Reading an antibody interface on an RT0821/Lpp0805 family surface protein

Target, an RT0821/Lpp0805 family surface protein from Niveibacterium (possibly one domain of it): MQVRRFTYMCALGLVLGAQQAAAFNIQFASEVPSAHFSEADRATHEQMLRTLLATAPDGKRMSWDNPGTRSGGAAVARRTTAQQGKRCRDVQIKTYFRALKADNTMRACQGEDGNWTLAN
Starting antibody Fv, heavy then light variable domain: VH: EVQLVQSGAEVKKPGSSVKVSCKASGGNFSEDIISWVRQAPGQGLEWMGGYDIKKGKANYAQKFQGRVTITADESTSTAYMELSSLRSEDTAVYYCARSMYNPFVPDKDGNRPLHYWGQGTLVTVSS VL: DIQMTQSPSSLSASVGDRVTITCRASQSIDDKVNWYQQKPGKAPKLLIYDADKFFSGVPSRFSGSGSGTDFTLTISSLQPEDFATYYCQQQYDTRYTFGQGTKLEIK

The two are predicted to dock like this:
């Protein structure tokens, strides 16, 4: 019987592995604005960050917001340098969801594929 | 969920007036700015004016000053645009658009993007 | 009032192309330009505000840039659903004005 061997799929086919991992983090995630972003808002936030890292000069702020969900984010990149042949940048990221706010700074480096990842 | 629903199409004679309604849902209508934008057939967008609901203040494009009145009724979450002394060149689709307040994003002089738009109302002026 | 001039007035492009639409203001307007998409028979939709800020829900292929008098909307990889007319609009002055529009046709 296919149902017994594929039950994970339906319940939403995925049932919930990712949803339940999110549930382990829900209390901490609920205090962090990005955990509350809708799927569309999260996609917009990620697009803003990719564009910022790839194209914005140091000190240039980029941002997005959604007044319908009271969500938004902003970022600025600084200290662009070459490290072991990779272009690396400090990025300060601010987010909000309703009254929740976060402000984090991290270092990201560009790989050969053009994608950005966090530096160790 | 943010929605703007406008009143239905109208056919008017030259010299008369039209009043188009725009009912908003979602968000906080009392903090919005409601704009009206029209589009004649085959033409571009033309901003007519806006109404800052919280301040109770309208501002109008110079072209429409004296002919257009924009108002709002907070109890029904409905904005209105009335255009008087209609002429054939006023034949257009009339849109309402909603500029919502976000206290976490400063706006310049109260100016905001037109975040959400109604479906449009065709007003035909013919003799 | 501040005039907004778009170019080109129309263009045709293929799926996958990079498309650039420009808008020029008659005076410096800082970053106070917005971009809208309008499909035939439909209301406009906000894409980009204040030159380069993203309205939520807008596909990642859309981006904006510019300041002062010259502004650009870019579609990085054109899709069939991007057939539309695009408008810039200034919000520097309390009397908003739109560009005349750019009609994008998909080959």
């Amino acid at each position: 019987m296919q149902v017994r061997r594929f039950t994970y799929m339906c319940a939403l086919g995925l049932v919930l592995g990712a949803q339940q991992a999110a549930a382990f983090n829900i209390q901490f995630a609920s205090e962090v604005p990005s955990a509350h972003f809708s799927e569309a808002d999260r996609a917009t936030h990620e697009q803003m960050l990719r564009t910022l890292l790839a194209t914005a000069p140091d000190g240039k702020r980029m941002s997005w917001d959604n007044p319908g969900t009271r969500s938004g984010g902003a970022a600025v990149a600084r200290r662009t340098t070459a490290q072991q042949g990779k272009r690396c940048r400090d990025v300060q990221i601010k987010t909000y969801f309703r009254a929740l706010k976060a402000d984090n700074t991290m270092r990201a480096c560009q790989g050969e594929d053009g994608n950005w990842t966090l530096a160790n | 969920e943010v929605q703007l629903v406008q009143s239905g199409a109208e056919v008017k004679k030259p010299g008369s007036s039209v009043k188009v309604s725009c009912k908003a849902s979602g968000g906080n209508f009392s903090e919005d700015i409601i704009s009206w934008v029209r589009q004649a057939p085959g033409q571009g967008l033309e901003w007519m004016g806006g109404y800052d609901i919280k301040k109770g203040k309208a501002n109008y494009a110079q072209k429409f000053q004296g002919r257009v009145t924009i108002t709002a009724d907070e109890s029904t979450s409905t904005a209105y645009m009335e255009l008087s002394s209609l002429r054939s060149e006023d034949t257009a689709v009339y849109y309402c658009a909603r500029s919502m307040y976000n206290p976490f994003v400063p706006d310049k002089d109260g100016n905001r993007p037109l975040h959400y738009w109604g479906q449009g109302t065709l007003v035909t002026v013919s003799s | 009032d501040i005039q907004m001039t778009q170019s080109p007035s129309s263009l045709s492009a293929s799926v996958g192309d990079r498309v650039t639409i420009t808008c020029r203001a008659s005076q410096s307007i800082d970053d106070k330009v917005n971009w809208y998409q309008q499909k035939p028979g439909k209301a406009p939709k906000l894409l980009i505000y204040d030159a380069d800020k993203f309205f939520s829900g807008v596909p990642s292929r859309f981006s904006g840039s510019g300041s002062g008098t010259d502004f650009t909307l870019t579609i990085s990889s054109l899709q069939p659903e991007d057939f539309a007319t695009y408008y810039c609009q200034q919000q520097y002055d309390t009397r908003y004005t739109f560009g005349q529009g750019t009609k994008l046709e998909i080959k």

Binder residues carry the prefix H: or L:, for the heavy or light chain; residues without a prefix belong to the target. Numbering is sequential along each chain, so it does not follow the usual antibody schemes. The structures are predictions, and each mutation was judged by a structure prediction model's own confidence in the interface, with no laboratory measurement behind it.

The starting antibody met the target on two fronts. The light chain, mostly through CDR-L2, covered a helix (Asp41, Thr44, Gln47, Met48) and the neighbouring strand from Met62 to Asn66. At its centre, L:Phe54 lay among Gln47, Met48 and Met62, while L:Asp52 formed a salt bridge with Lys60. The heavy chain worked through its long CDR-H3, which reached the Pro67 loop with H:Met100 and H:His115, and Tyr96 and Lys101 with H:Phe104. The surface is therefore mixed: greasy patches, a proline, and charges of both signs. In each step below, a mutation was made in the best design so far, called the parent. It is worth pausing after each mutation to guess its effect.

1. The first step put valine in place of H:Met100, a CDR-H3 residue whose long, flexible side chain rested against Pro67. Predicted binding was weaker, so the starting design stayed the parent. The model no longer placed residue 100 with confidence, and the contact with Pro67 was lost. Valine is also hydrophobic, but shorter, so reach probably mattered here.

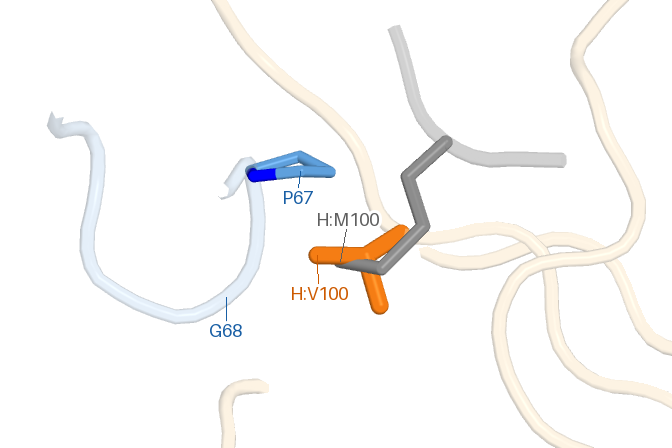
Valine in place of H:Met100, near target residues Pro67 and Gly68; the old side chain is gray, the new one orange and the target's residues blue. Dashes in these pictures mark polar contacts in a single prediction; the text counts only contacts that most of the models share.

2. Two mutations came together in this step: serine in place of H:Met100, which touched Pro67, and threonine in place of L:Asp52, the CDR-L2 residue paired with Lys60. The double variant underperformed the parent in silico and was dropped. Neither new side chain was confidently placed. Serine is small and polar where methionine was long and greasy, and threonine has no charge to offer Lys60. Either loss could have contributed, and the pair cannot say how much each did.

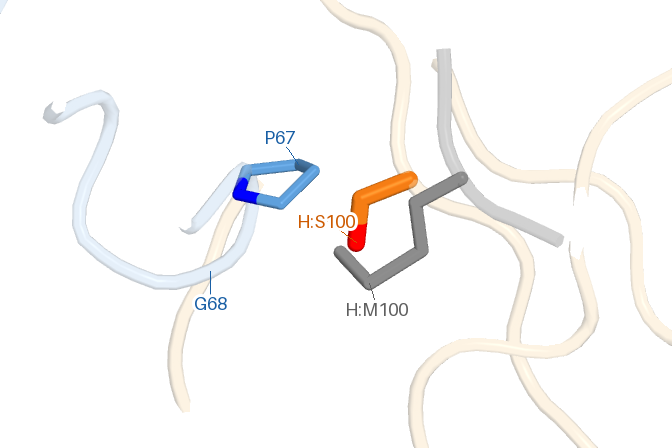
Serine in place of H:Met100, near target residues Pro67 and Gly68.

3. Next came proline in place of L:Phe54, in the middle of CDR-L2. The phenylalanine ring sat against Gln47, Met48 and Met62, while its backbone hydrogen-bonded with the backbone of Ser63. Computed binding went down, and the parent was kept. The model gave proline no confident position. Proline lacks the aromatic ring and has no backbone N-H to give to a hydrogen bond, so both kinds of contact were probably compromised.

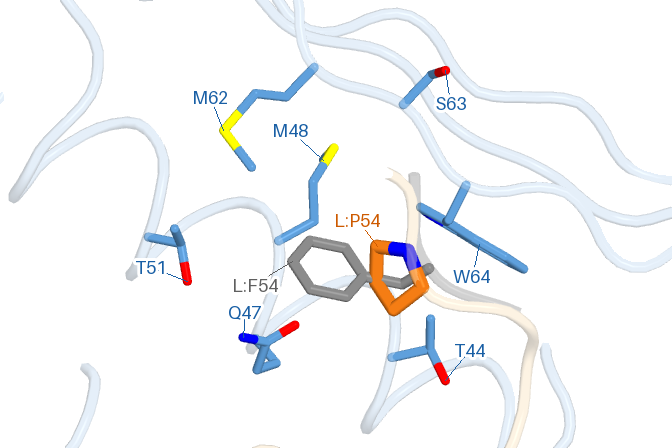
Proline in place of L:Phe54, among target residues Thr44, Gln47, Met48, Thr51, Met62, Ser63 and Trp64.

4. This step placed isoleucine in place of L:Tyr49, a framework residue at the edge of CDR-L2. The tyrosine lay against Asp65 and hydrogen-bonded to both its side chain and its backbone. The variant outperformed the parent in silico and became the new parent. Yet isoleucine itself made no lasting contact with the target. Elsewhere, H:Asn102 now also lay against Tyr96, and L:Ser56 against Thr44. Those small gains do not clearly explain the result; the tyrosine's hydrogen bonds were simply not needed in the prediction.

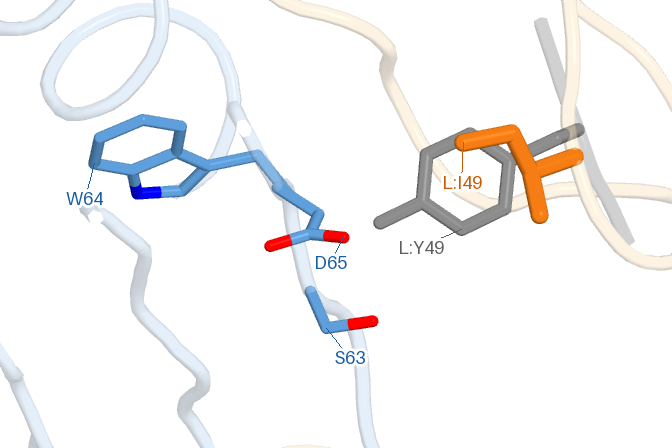
Isoleucine in place of L:Tyr49, near target residues Ser63, Trp64 and Asp65.

5. Attention returned to CDR-L2 with leucine in place of L:Phe54. In the new parent this phenylalanine touched Gln47, Met48, Thr51, Met62 and Trp64, and its backbone hydrogen-bonded with those of Ser63 and Asp65. Predicted binding was far weaker, and the parent stood. Leucine was not confidently placed. It is hydrophobic too, so greasiness alone seems not to be enough; the larger, flat aromatic ring probably suits this pocket better.

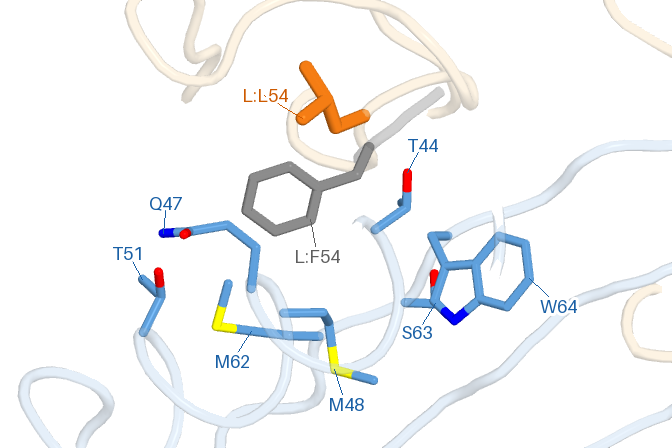
Leucine in place of L:Phe54, among target residues Thr44, Gln47, Met48, Thr51, Met62, Ser63 and Trp64.

6. The neighbouring position was tested with tryptophan in place of L:Phe55, which rested on Pro67. Computed binding fell, and the mutation was not kept. Tryptophan actually touched more of the target: Asp65, Asn66 and Pro67. But L:Phe54 lost its contact with Met62, and L:Ser56 lost a backbone hydrogen bond with Asp65. The extra bulk was probably accommodated at the neighbours' expense.

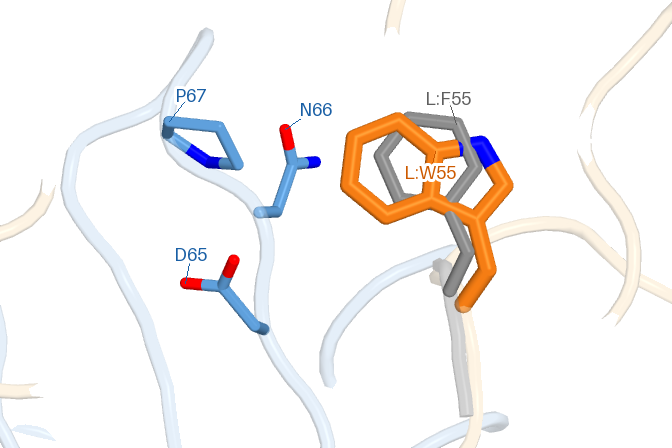
Tryptophan in place of L:Phe55, near target residues Asp65, Asn66 and Pro67.

7. Here two CDR-H3 residues changed at once: tryptophan in place of H:Phe104, which touched Tyr96, Arg98, Ala99 and Lys101, and phenylalanine in place of H:His115, which lay against Pro67. The double variant fell far behind the parent in silico, and the parent remained. Neither new side chain was confidently placed. Both replacements are aromatic, so aromatic character alone did not preserve the loop; the larger tryptophan may have fitted poorly, but the two effects cannot be separated.

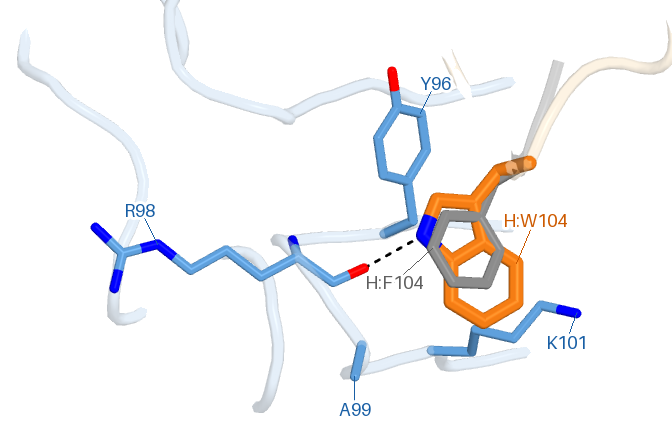
Tryptophan in place of H:Phe104, near target residues Tyr96, Arg98, Ala99 and Lys101.

8. This step put glutamate in place of H:Asn102, a CDR-H3 residue that lay against Tyr96 and hydrogen-bonded to it. Predicted binding was essentially unchanged, so the parent was retained. The glutamate moved next to Asp65, where two negative charges should repel. In partial exchange, H:Pro103 reached Tyr96 and the backbone of H:Phe104 hydrogen-bonded to Asp65, while H:Phe104 let go of Lys101 and L:Phe54 of Trp64. Gains and losses may roughly have cancelled.

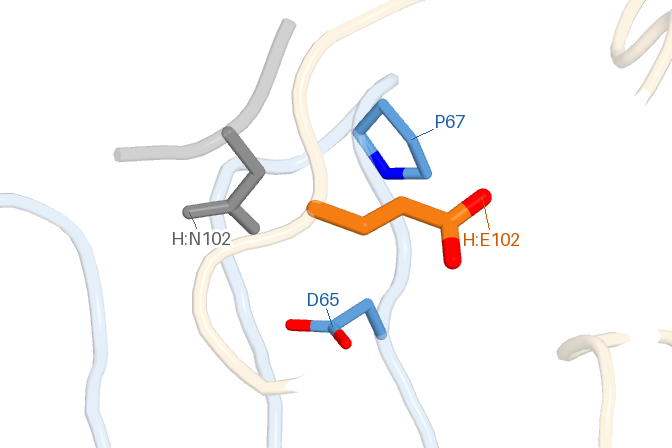
Glutamate in place of H:Asn102, near target residues Asp65 and Pro67, with the old binder laid onto the new pose.

9. Aspartate in place of L:Lys53 reversed a charge in CDR-L2. The lysine had only grazed Arg61 and Ser63. Computed binding went up, and this variant became the parent. The aspartate side chain hydrogen-bonded to both the side chain and the backbone of Ser63. On the heavy chain, H:His115 gained a hydrogen bond to Asp65 and H:Tyr116 one to the backbone of Gly68, although H:Asn102 lost its bond to Tyr96. A likely reason is that a short, negative side chain suits Ser63 and nearby Arg61 better than another positive one.

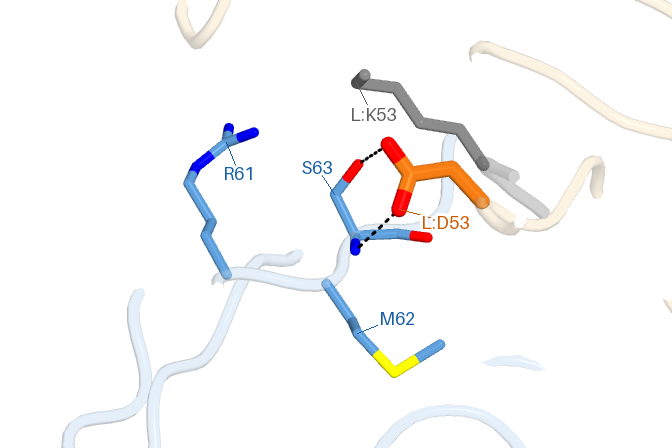
Aspartate in place of L:Lys53, near target residues Arg61, Met62 and Ser63.

10. Position 55 of the light chain came up again, with arginine in place of L:Phe55, whose ring touched Pro67. The variant did far worse than the parent in silico, and the parent was unchanged. Arginine only skimmed Thr44 and Asp65. L:Phe54 also lost a backbone hydrogen bond with Asp65, and L:Ser56 its hydrogen bond to Thr44. The nearby negative charge of Asp65 evidently did not compensate for replacing a hydrophobic ring beside a proline with a long, charged chain.

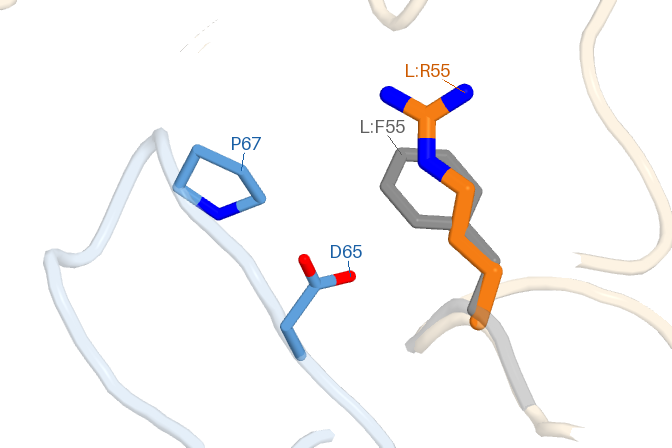
Arginine in place of L:Phe55, near target residues Asp65 and Pro67.

11. The same residue was then cut back, with alanine in place of L:Phe55 and its contact with Pro67. Predicted binding dropped by a large margin, and the parent was kept. Alanine had no confidently modelled position. It is hydrophobic but tiny, so it probably left the space beside Pro67 unfilled.

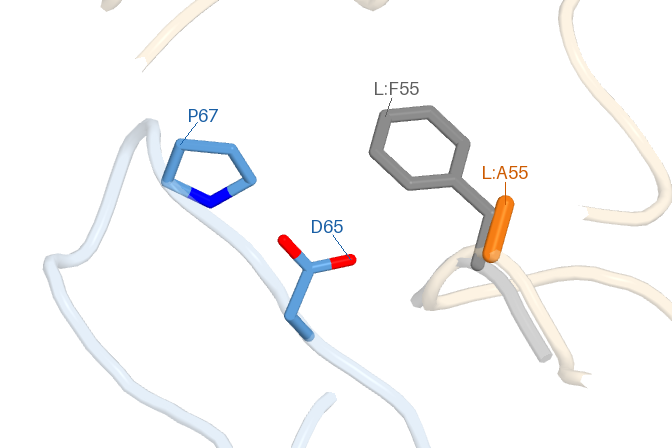
Alanine in place of L:Phe55, near target residues Asp65 and Pro67.

12. In CDR-H3, asparagine in place of H:Asp107 removed a negative charge from a residue that had no lasting contact with the target. Computed binding was stronger, and the variant became the new parent. Asparagine made no lasting contact either. Around it, H:Asn102 gained a hydrogen bond to the backbone of Ser71 and H:Phe104 reached Arg98 and Ala99, while H:Asn102 left Asp65 and H:Pro103 left Tyr96. The contacts shifted without really explaining the gain; any effect of the mutation must be indirect.

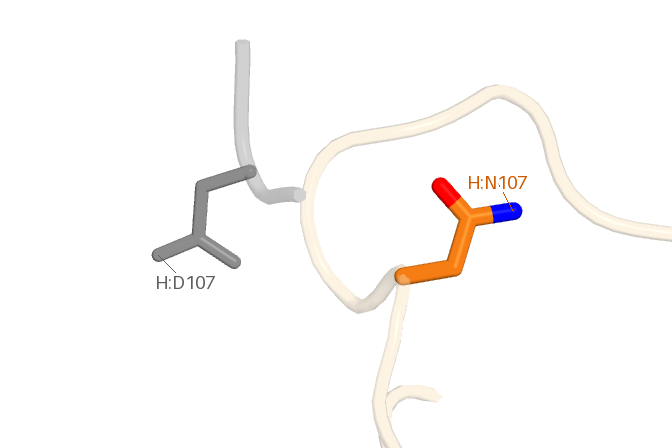
Asparagine in place of H:Asp107, with the old binder laid onto the new pose and no target residue close enough to be drawn.

13. Histidine in place of L:Phe55 kept a ring next to Pro67 but made it smaller and more polar. Against the parent, predicted binding was much weaker, and the mutation was discarded. Histidine made only fleeting contact with Thr44, Asp65 and Pro67. Across the interface, H:Asn102 lost its bond to Ser71, and H:Phe104 its contacts with Arg98 and Ala99. A ring alone was apparently not enough; the hydrophobic character of phenylalanine probably matters as well.

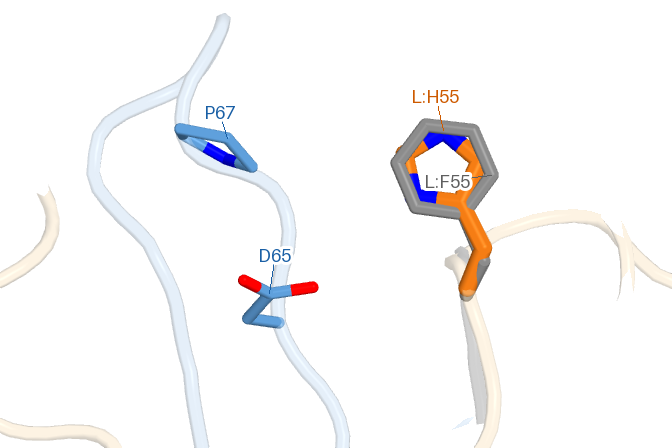
Histidine in place of L:Phe55, near target residues Asp65 and Pro67.

14. A pair of CDR-H3 mutations followed: lysine in place of H:Met100, which lay against Pro67, and methionine in place of H:Tyr116, which lightly touched Asn66, Pro67 and Gly68. The pair sent computed binding sharply down, leaving the parent in place. Neither new side chain was confidently placed. Lysine is long enough but charged, a poor match for Pro67, and methionine lacks tyrosine's hydroxyl group. Which loss weighed more cannot be told.

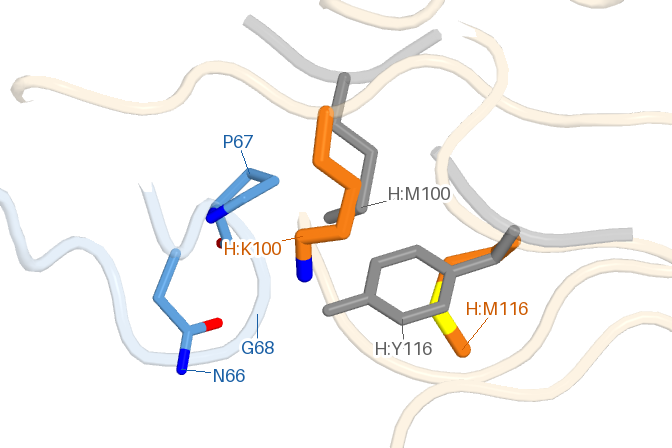
Lysine in place of H:Met100 and methionine in place of H:Tyr116, near target residues Asn66, Pro67 and Gly68, with the variant laid onto the earlier design's pose.

15. Tryptophan in place of H:Val105 put a large ring where a small CDR-H3 side chain had touched Tyr96. The variant badly underperformed the parent in silico and was set aside. The tryptophan gathered many contacts: Arg61, Ala74, Ala75, Val76 and Lys94. Meanwhile H:Asn102 lost its bond to Ser71, H:Phe104 its contact with Arg98, and L:Asp53 its side-chain bond to that of Ser63. The bulk probably pushed the rest of the interface out of register, a reminder that more contacts need not mean a better prediction.

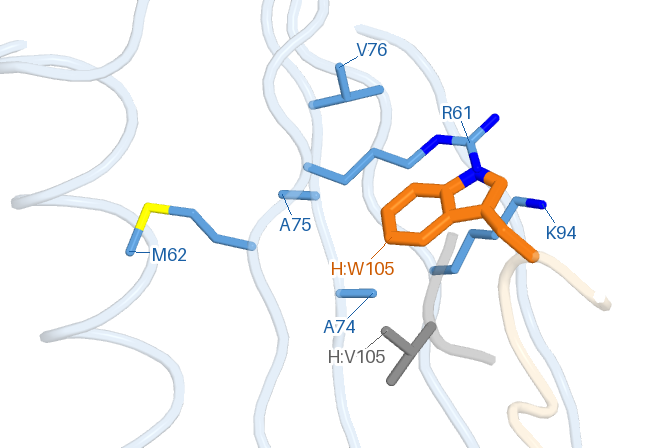
Tryptophan in place of H:Val105, near target residues Arg61, Met62, Ala74, Ala75, Val76 and Lys94, with the old binder laid onto the new pose.

16. Two mutations were combined: leucine in place of H:Phe104, which touched Tyr96, Arg98 and Ala99, and serine in place of L:Asp30, a CDR-L1 residue without lasting target contact. Together they outperformed the parent in silico and were carried forward. Leucine settled against Gly73, Ala74, Lys94, Thr95 and Tyr96, while the serine touched nothing lastingly. H:Tyr116 regained a hydrogen bond to the backbone of Gly68, though H:Asn102 lost its bond to Ser71. The smaller, flexible leucine may fit better among these strand residues, but the serine's share is unknown.

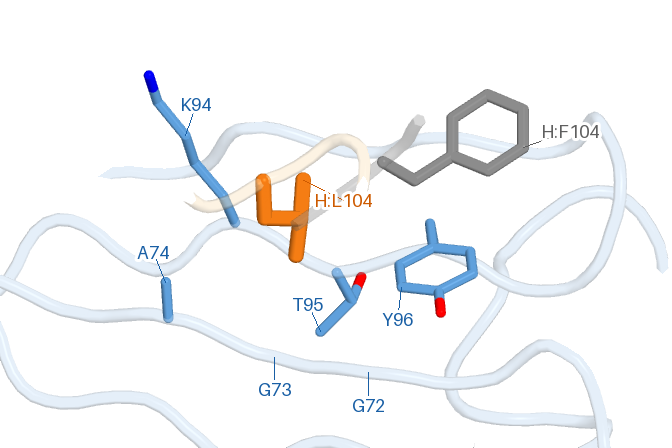
Leucine in place of H:Phe104, near target residues Gly72, Gly73, Ala74, Lys94, Thr95 and Tyr96, with the old binder laid onto the new pose.

17. Leucine in place of L:Phe54 was tried again, now in the changed parent. The phenylalanine still touched Gln47, Met48, Thr51, Met62 and Trp64, with backbone hydrogen bonds to Ser63 and Asp65. Predicted binding was again far weaker, and the parent survived. Leucine held no lasting contact. L:Phe55 did touch Pro67, but H:His115 lost its bond to Asp65 and H:Tyr116 its bond to Asn66. As before, leucine probably could not replace the aromatic ring.

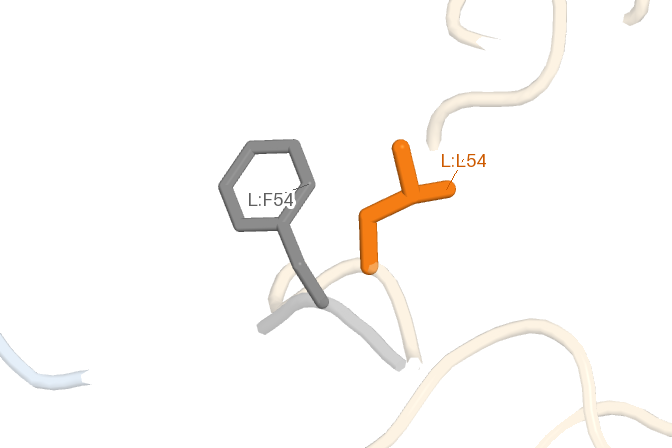
Leucine in place of L:Phe54, with the old binder laid onto the new pose and no target residue close enough to be drawn.

The best design overall was the one from step 16. It carries isoleucine at L:49, aspartate at L:53, asparagine at H:107, leucine at H:104 and serine at L:30, and its predicted binding is far stronger than that of the starting antibody.

Best design, heavy then light variable domain: VH: EVQLVQSGAEVKKPGSSVKVSCKASGGNFSEDIISWVRQAPGQGLEWMGGYDIKKGKANYAQKFQGRVTITADESTSTAYMELSSLRSEDTAVYYCARSMYNPLVPNKDGNRPLHYWGQGTLVTVSS VL: DIQMTQSPSSLSASVGDRVTITCRASQSISDKVNWYQQKPGKAPKLLIIDADDFFSGVPSRFSGSGSGTDFTLTISSLQPEDFATYYCQQQYDTRYTFGQGTKLEIK

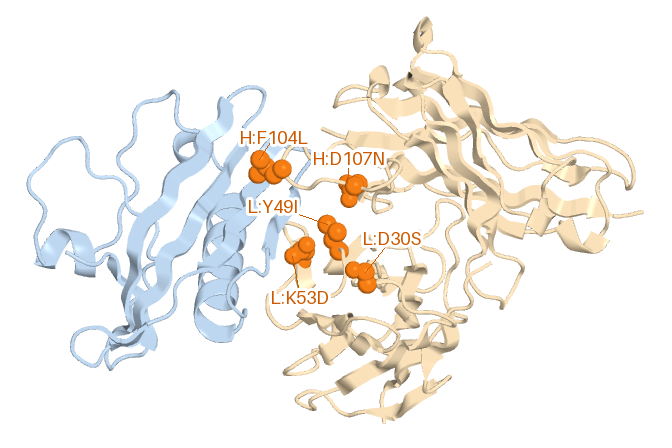
The whole final complex, with the target in pale blue, the binder in pale orange and the side chains that differ from the start as orange spheres.

What does this target want from a binder? On the light chain, the predictions favor phenylalanine at L:54, set among Gln47, Met48, Thr51, Met62 and Trp64; proline failed there once and leucine twice. They also favor phenylalanine at L:55. Alanine, histidine, arginine and tryptophan all scored lower, although the final model lists no lasting contact for this residue, so its role may be partly indirect. A short, negative side chain is favored at L:53, beside Ser63. L:Asp52 pairs with Lys60 and is worth keeping, though it was tested only alongside another mutation.

On the heavy chain, the predictions favor a long, uncharged, hydrophobic side chain at H:100, facing Pro67. Valine alone was worse there; serine and lysine were too, but each came with a second mutation. Leucine at H:104 looks suitable beside Gly73, Ala74 and Tyr96, and tryptophan does not, though both were tested in pairs. H:His115 and H:Tyr116 hydrogen-bond to the Asp65–Gly68 stretch and are sensible to keep, again with evidence only from pairs.

The predictions advise against tryptophan at H:105, L:55 and, less certainly, H:104, even where it gains contacts. They also suggest that a visible hydrogen bond is not always essential, as L:49 showed, and that residues away from the target, such as H:107, can still matter for reasons the contacts do not reveal.